Q: The site on this thioredoxin domain-containing protein from leotiomyceta mixes exposed tryptophan, proline and valine side chains with serines, arginines and aspartates. How does a binder cover the greasy parts while satisfying the polar groups beside them?

The target is: MPLKQATLPSDELAKSLVEQAASTQEPQYLVVYASLVRGKSWCPDCQDAEPFVNKKFAGKDAQLIYAGSVSEWRNPSNQWRQEPFNVTNLPTIIKVTSNGKWHKLVESDVYNQKKLDAFVN

The starting design, a 63-residue minibinder, is: PDPNAPTEDDMRALRELLRELMERGDRRRFRQFLEWYEIELRRFEAEQERMRRHGHGHGSAQQ

The two are predicted to dock like this:
């Protein structure tokens, strides 16, 4: 099953992730990629990450965000660069645990099988 | 207009990114984005040329 693209505005998404992690007692995951240009992420590391992420989250709940074009992503005001997301690298997987803590796996670590397996239970 | 063509802001952002990567000495990422930049530059130039050829019309009130 492919990742489900998140539909909530960023402030509501952040609250939902924290609330769902607490209520379900299961980590909540958000995958953040550079947006698509002609069907492919403009960031090569995001392209490399896709098969690893898709396989890892097959049968697990995770949401997907496209963070913007190259110009939108490099804008310091980009909503995904702001708290509580604080994304500064692409790709990023965010894990929100039931105690409200936010954890990240970034860049080439996302397509490192051992690190990905350790990060996603 | 072609929605898949990069914008002027995109081209500026790519040039700035390439400059930063060169200054940091990140040769691998510099090479990757340079290859992409060259592709995007061709697309940008083609879209600008297309717009020049189709943008020479008179105002619509003179149809």
């Amino acid at each position: 099953m492919p990742l489900k693209q998140a539909t909530l505005p960023s402030d509501e998404l952040a609250k939902s992730l924290v609330e769902q992690a607490a209520s379900t007692q299961e980590p909540q995951y958000l995958v953040v990629y550079a947006s698509l240009v002609r069907g492919k992420s403009w960031c090569p590391d995001c392209q490399d990450a896709e098969p690893f992420v898709n396989k890892k989250f097959a049968g697990k709940d995770a949401q997907l965000i496209y963070a913007g074009s190259v110009s939108e992503w490099r804008n310091p005001s980009n909503q995904w660069r702001q708290e509580p997301f604080n994304v500064t690298n692409l790709p990023t997987i965010i894990k929100v645990t039931s105690n409200g803590k936010w954890h990240k796996l970034v860049e080439s670590d996302v397509y490192n099988q051992k690190k990905l397996d350790a990060f996603v239970n | 207009p072609d929605p898949n063509a990069p914008t002027e802001d995109d081209m500026r952002a790519l040039r700035e990114l390439l400059r930063e990567l060169m200054e940091r000495g990140d040769r691998r990422r510099f090479r990757q984005f340079l290859e992409w930049y060259e592709i995007e530059l061709r697309r940008f130039e083609a879209e600008q040329e297309r717009m020049r050829r189709h943008g020479h019309g008179h105002g619509s009130a003179q149809q």

A: It starts with two helices on the site. The first lies against target residues Ser69 to Arg74, the second across target Arg38, Trp42, Pro44 and Asp45. All structures and outcomes here are model predictions, untested by experiment. Each variant mutates the best binder so far, the reference, and is compared with it.

Q: What is the expected outcome of tryptophan in place of Leu17, with phenylalanine in place of Trp36?

A: Probably diminished binding. Binder Leu17 only grazes target Arg74, while Trp36 rests on the target's Val37, Trp42 and Val70. The variant has no reliable placement, and the effects of enlarging one side chain and shrinking the other can't be separated.

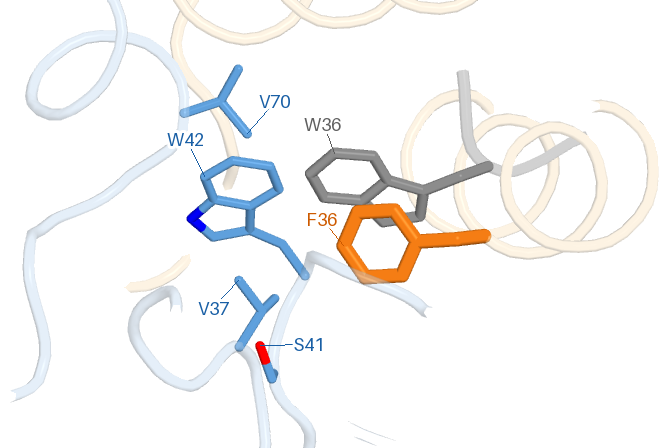
Phenylalanine in place of binder Trp36, with the old side chain gray, the new one orange, and target Val37, Ser41, Trp42 and Val70 blue. These views use one predicted model apiece and draw its polar contacts as dashes; the description keeps to bonds found in a majority of the models.

Q: If alanine in place of Asp10 were the only difference, would binding remain the same?

A: No, it is predicted to fall sharply. Binder Asp10, on the first helix, hydrogen-bonds to target Ser69 and Ser71 and touches Val70 between them. Alanine's methyl cannot accept those bonds, which may be why no convincing complex emerges.

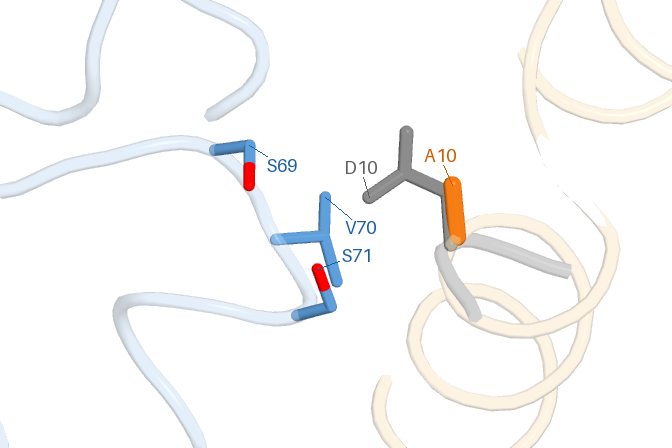
Alanine in place of binder Asp10, near target Ser69, Val70 and Ser71.

Q: Does leucine in place of Asp10, with lysine in place of Arg29, make a better binder?

A: No, a worse one in the predictions, with an uncertain position. Leucine offers the target serines no hydrogen bonds. Lysine keeps the charge that binder Arg29 uses in a salt bridge to target Asp45, but whether the bridge survives is unknown.

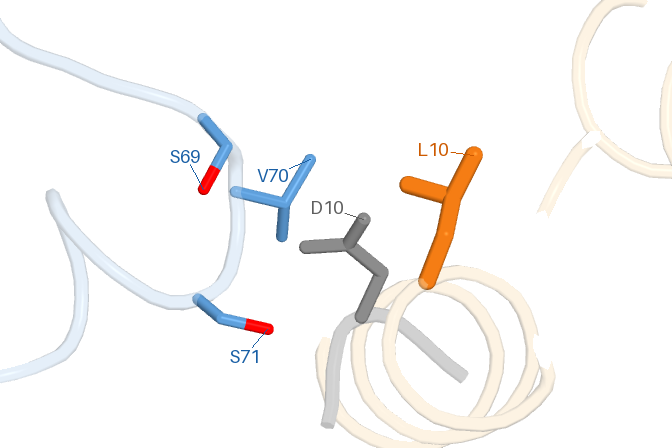
Leucine in place of binder Asp10, near target Ser69, Val70 and Ser71.

Q: Tell me if asparagine in place of Asp10, with lysine in place of Arg43, compromises binding.

A: Yes, predicted binding suffers badly, and no clear pose remains. Asparagine has aspartate's shape but is neutral and a weaker hydrogen-bond acceptor. Binder Arg43 lies against the similarly charged target Arg38, and lysine is still positive. I suspect the lost carboxylate, though neither mutation is isolated.

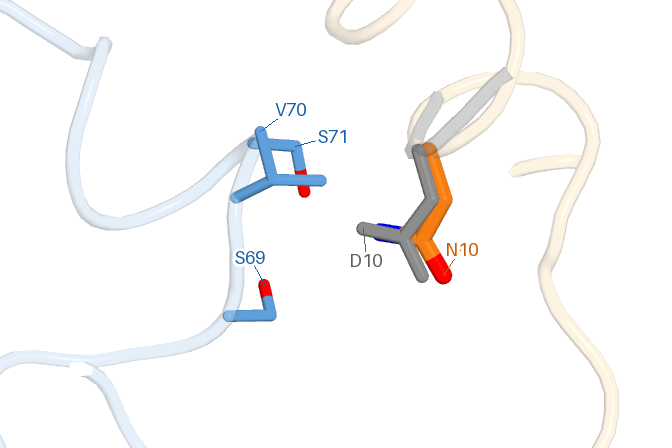
Asparagine in place of binder Asp10, overlaid on the reference pose near target Ser69, Val70 and Ser71.

Q: I'm tempted to drop tyrosine in place of Arg29, with isoleucine in place of Phe33. Would I miss a better binder?

A: No, drop it; expected binding declines. The salt bridge to target Asp45 is given up along with the ring covering target Trp42 and Pro44. With no trustworthy pose, either loss could be responsible.

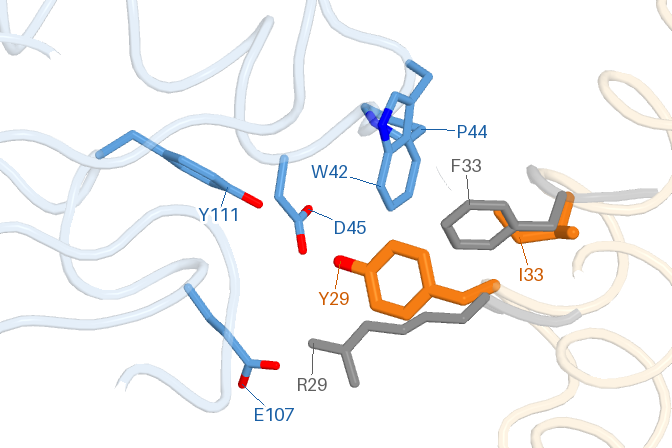
Tyrosine and isoleucine in place of binder Arg29 and Phe33, overlaid on the reference pose near target Trp42, Pro44 and Asp45.

Q: How does methionine in place of Ile39 affect the favourability of binding?

A: It is about unchanged in the model, so the reference stays. Binder Ile39 just brushes target Arg38, and methionine finds no lasting contact. Elsewhere, binder Asn4 gains a backbone hydrogen bond to target Arg38, while binder Trp36 loses touch with target Val70.

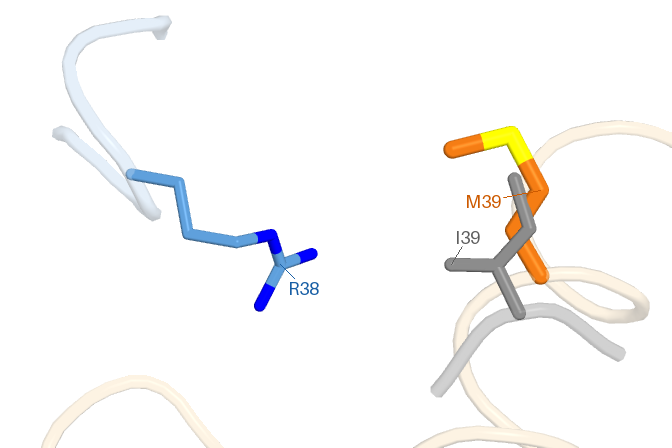
Methionine in place of binder Ile39, near target Arg38.

Q: What should I expect from histidine in place of Glu40?

A: Probably weaker binding. Binder Glu40, on the second helix, forms a salt bridge with target Arg38. A mostly neutral histidine presumably cannot replace that attraction, and the variant finds no definite placement.

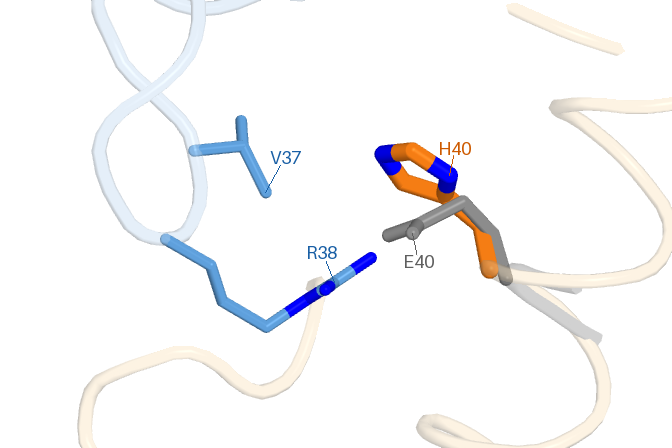
Histidine in place of binder Glu40, overlaid on the reference pose near target Val37 and Arg38.

Q: With only leucine in place of Ala13, would binding stay the same?

A: No, computed binding drops steeply. Binder Ala13 tucks its methyl against target Val70 and Ser71. Leucine's branched bulk may not fit there, although there is no dependable structure to show it.

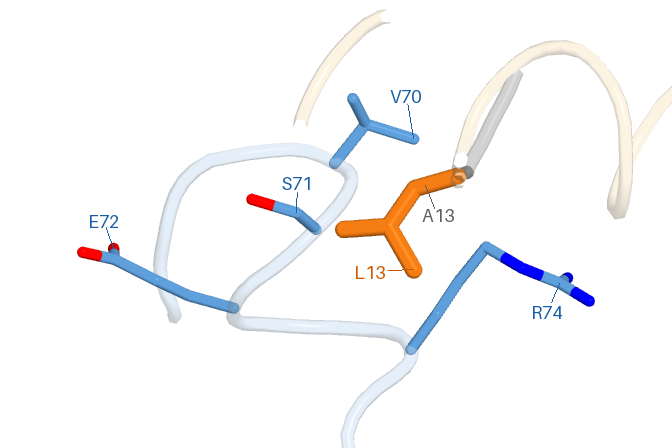
Leucine in place of binder Ala13, overlaid on the reference pose near target Val70, Ser71 and Arg74.

Q: Does glutamate in place of Arg29, with histidine in place of Phe33, improve the binder?

A: No, it is predicted to be worse, and its pose is unresolved. Glutamate would put negative charge near target Asp45, where there was a salt bridge, and histidine offers target Trp42 and Pro44 a smaller, more polar ring. Either could hurt.

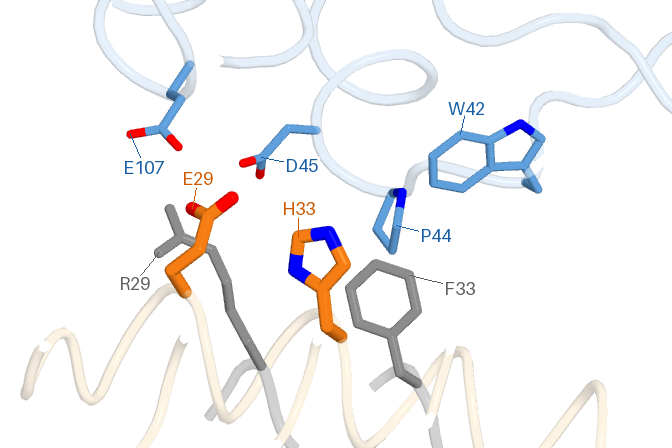
Glutamate and histidine in place of binder Arg29 and Phe33, near target Trp42, Pro44 and Asp45.

Q: Tell me whether phenylalanine in place of Asp10 compromises binding.

A: Yes, severely, by prediction. The ring cannot reproduce the hydrogen bonds to target Ser69 and Ser71, and no credible pose appears. Every variant replacing this aspartate fares worse, suggesting that the serines favor a compact carboxylate.

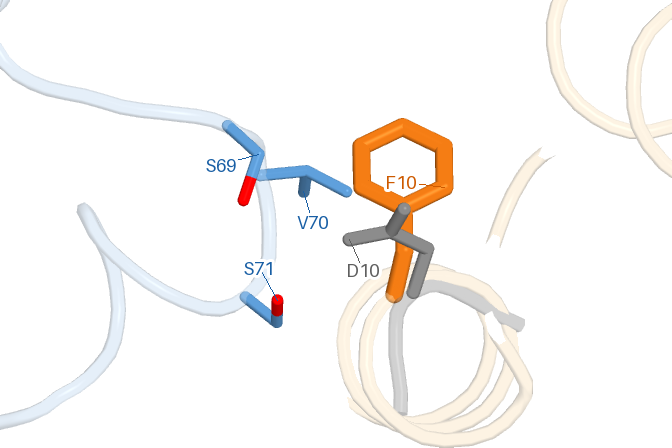
Phenylalanine in place of binder Asp10, overlaid on the reference pose near target Ser69, Val70 and Ser71.

Q: Would dropping tyrosine in place of Phe33 from the panel mean missing a better binder?

A: Yes, keep it; predicted binding is far better, and this becomes the reference. Tyrosine lies against target Trp42 and Pro44 just as phenylalanine does, and aromatic rings suit both partners. The contacts don't explain why the added hydroxyl helps so much.

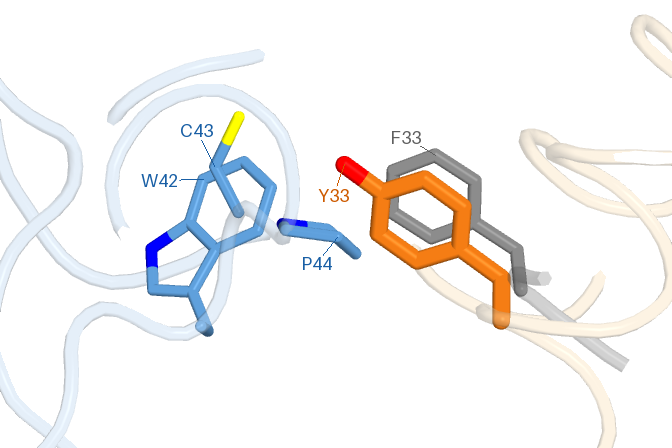
Tyrosine in place of binder Phe33, near target Trp42, Cys43 and Pro44.

Q: How is the favourability of binding affected by aspartate in place of Asn4, with histidine in place of Arg43?

A: It goes up in the model, and both mutations join Tyr33 in the reference. Binder Asn4, in a loop, has no stable contact, whereas aspartate rests against target Arg38 and makes a backbone hydrogen bond to it. Histidine keeps the packing of binder Arg43 on that same arginine, with a hydrogen bond replacing the close like charges. Better charge matching is a plausible reason, but neither mutation can be credited alone.

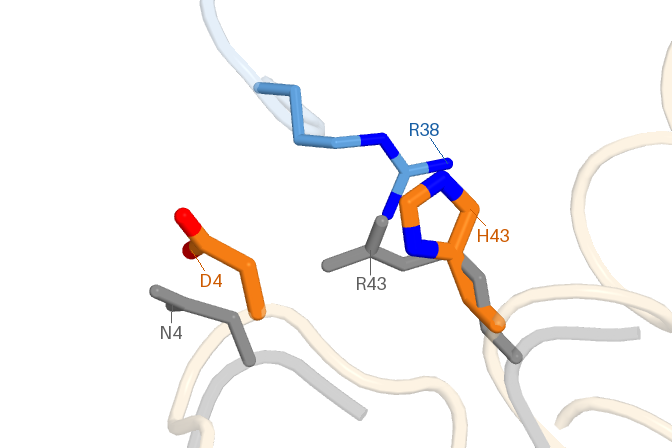
Aspartate and histidine in place of binder Asn4 and Arg43, near target Arg38.

Q: What is the expected outcome of valine in place of Tyr33?

A: Probably greatly diminished binding. Valine still touches target Pro44 but no longer Trp42, suggesting that a ring is needed to span both. Binder Trp36 also trades target Val70 for Lys40 and Ser41, and binder Leu17 loses the packing it has on target Arg74 in the reference.

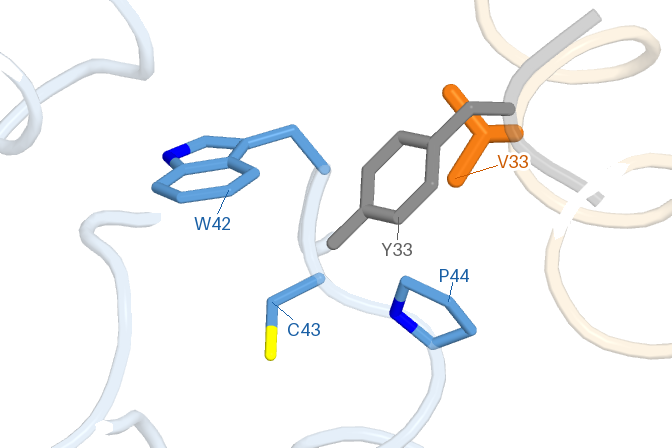
Valine in place of binder Tyr33, near target Trp42, Cys43 and Pro44.

Q: If glutamate in place of Ala13 were the only difference, would binding remain the same?

A: Yes, roughly, in the prediction, so alanine stays. Glutamate keeps contact with target Ser71 and forms a salt bridge with target Arg74, but both it and binder Leu14 lose touch with target Val70. Gain and loss may cancel. Size alone therefore can't explain the leucine result at this position.

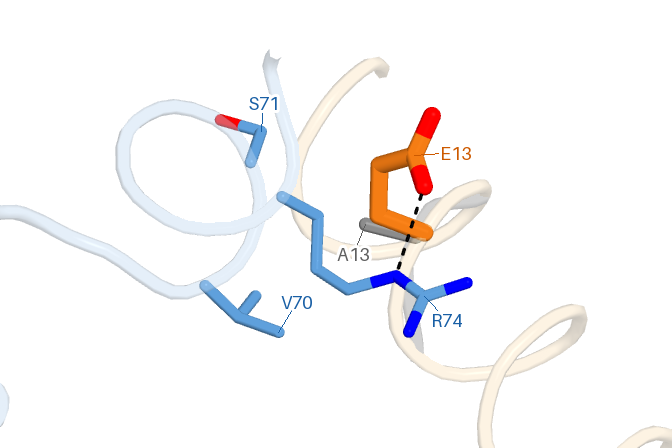
Glutamate in place of binder Ala13, near target Val70, Ser71 and Arg74.

Q: Does tyrosine in place of Glu16, with histidine in place of Glu40, make a better binder?

A: No, a far worse one as modelled, with no settled pose. Binder Glu16 only skims target Arg74, while binder Glu40 pairs with target Arg38, so negative charge disappears beside both arginines. The histidine alone is unfavourable in the starting design; tyrosine's share is unclear.

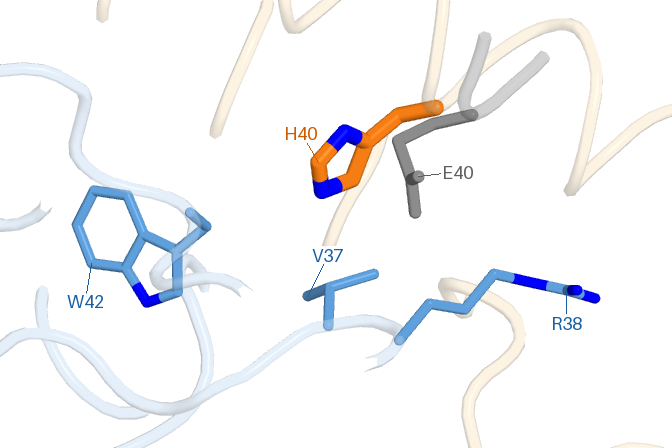
Histidine in place of binder Glu40, near target Val37, Arg38 and Trp42.

Q: Tell me if arginine in place of Ile39, with tyrosine in place of Glu40, compromises binding.

A: Yes, expected binding is much weaker, and the binder can't be placed with confidence. The salt bridge to target Arg38 is removed, and a glancing nonpolar neighbour of that arginine becomes positive. Repulsion may compound the lost attraction.

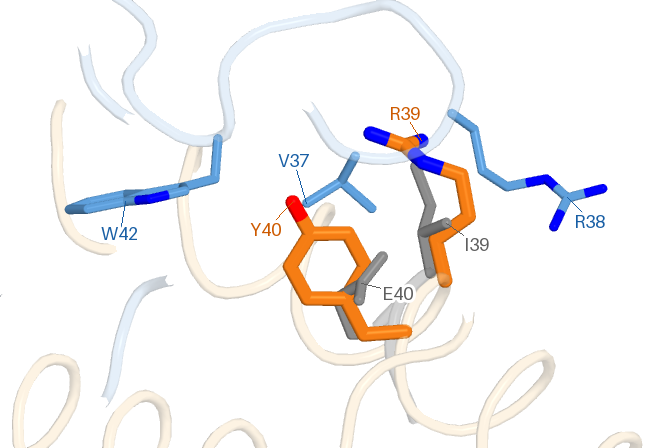
Arginine and tyrosine in place of binder Ile39 and Glu40, near target Val37, Arg38 and Trp42.

Q: I'm tempted to drop isoleucine in place of Leu17, with valine in place of Trp36. Would I miss a better binder?

A: Yes, keep it; it is predicted to bind better, and both mutations enter the reference. Isoleucine retains leucine's packing against target Arg74. Valine touches target Pro44, whereas the tryptophan covers target Trp42 and Val70. Binder Glu16 also gains a salt bridge to target Arg74. The helices may seat more comfortably, but the gain belongs to the pair.

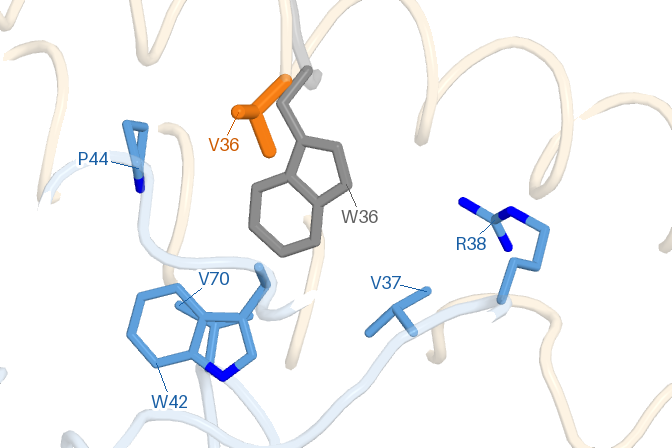
Valine in place of binder Trp36, near target Trp42, Pro44 and Val70.

Q: Which design is best overall?

A: That one, carrying Asp4, Ile17, Tyr33, Val36 and His43. It has a confidently modelled interface and is predicted to bind far better than the start.

Its sequence is: PDPDAPTEDDMRALREILRELMERGDRRRFRQYLEVYEIELRHFEAEQERMRRHGHGHGSAQQ

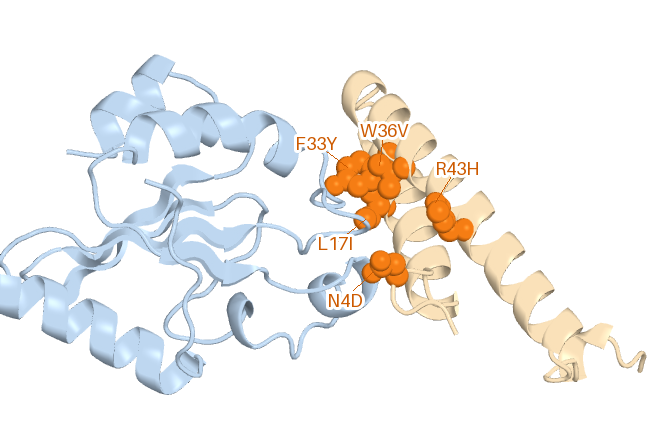
The whole final complex, with the target pale blue, the binder pale orange and side chains that differ from the start as orange spheres.

Q: So what does this target want from a binder?

A: On the binder's first helix, the predictions favor Asp10 for target Ser69 and Ser71, with Ala13 and Leu14 against target Val70. Binder Glu16, Ile17 and Glu20 surround target Arg74. On the second helix, they favor Tyr33 across target Trp42 and Pro44, and retain Arg29 opposite target Asp45. Binder position 36 can be as small as valine, at least alongside Ile17. Target Arg38 is best served by acidic or neutral polar partners: binder Glu40, with Asp4 and His43 together.

The predictions argue against replacing the binder's Asp10 or Glu40, putting leucine at its position 13, or trading its ring at 33 for a small aliphatic side chain. More tentatively, they discourage positive charge beside target Arg38.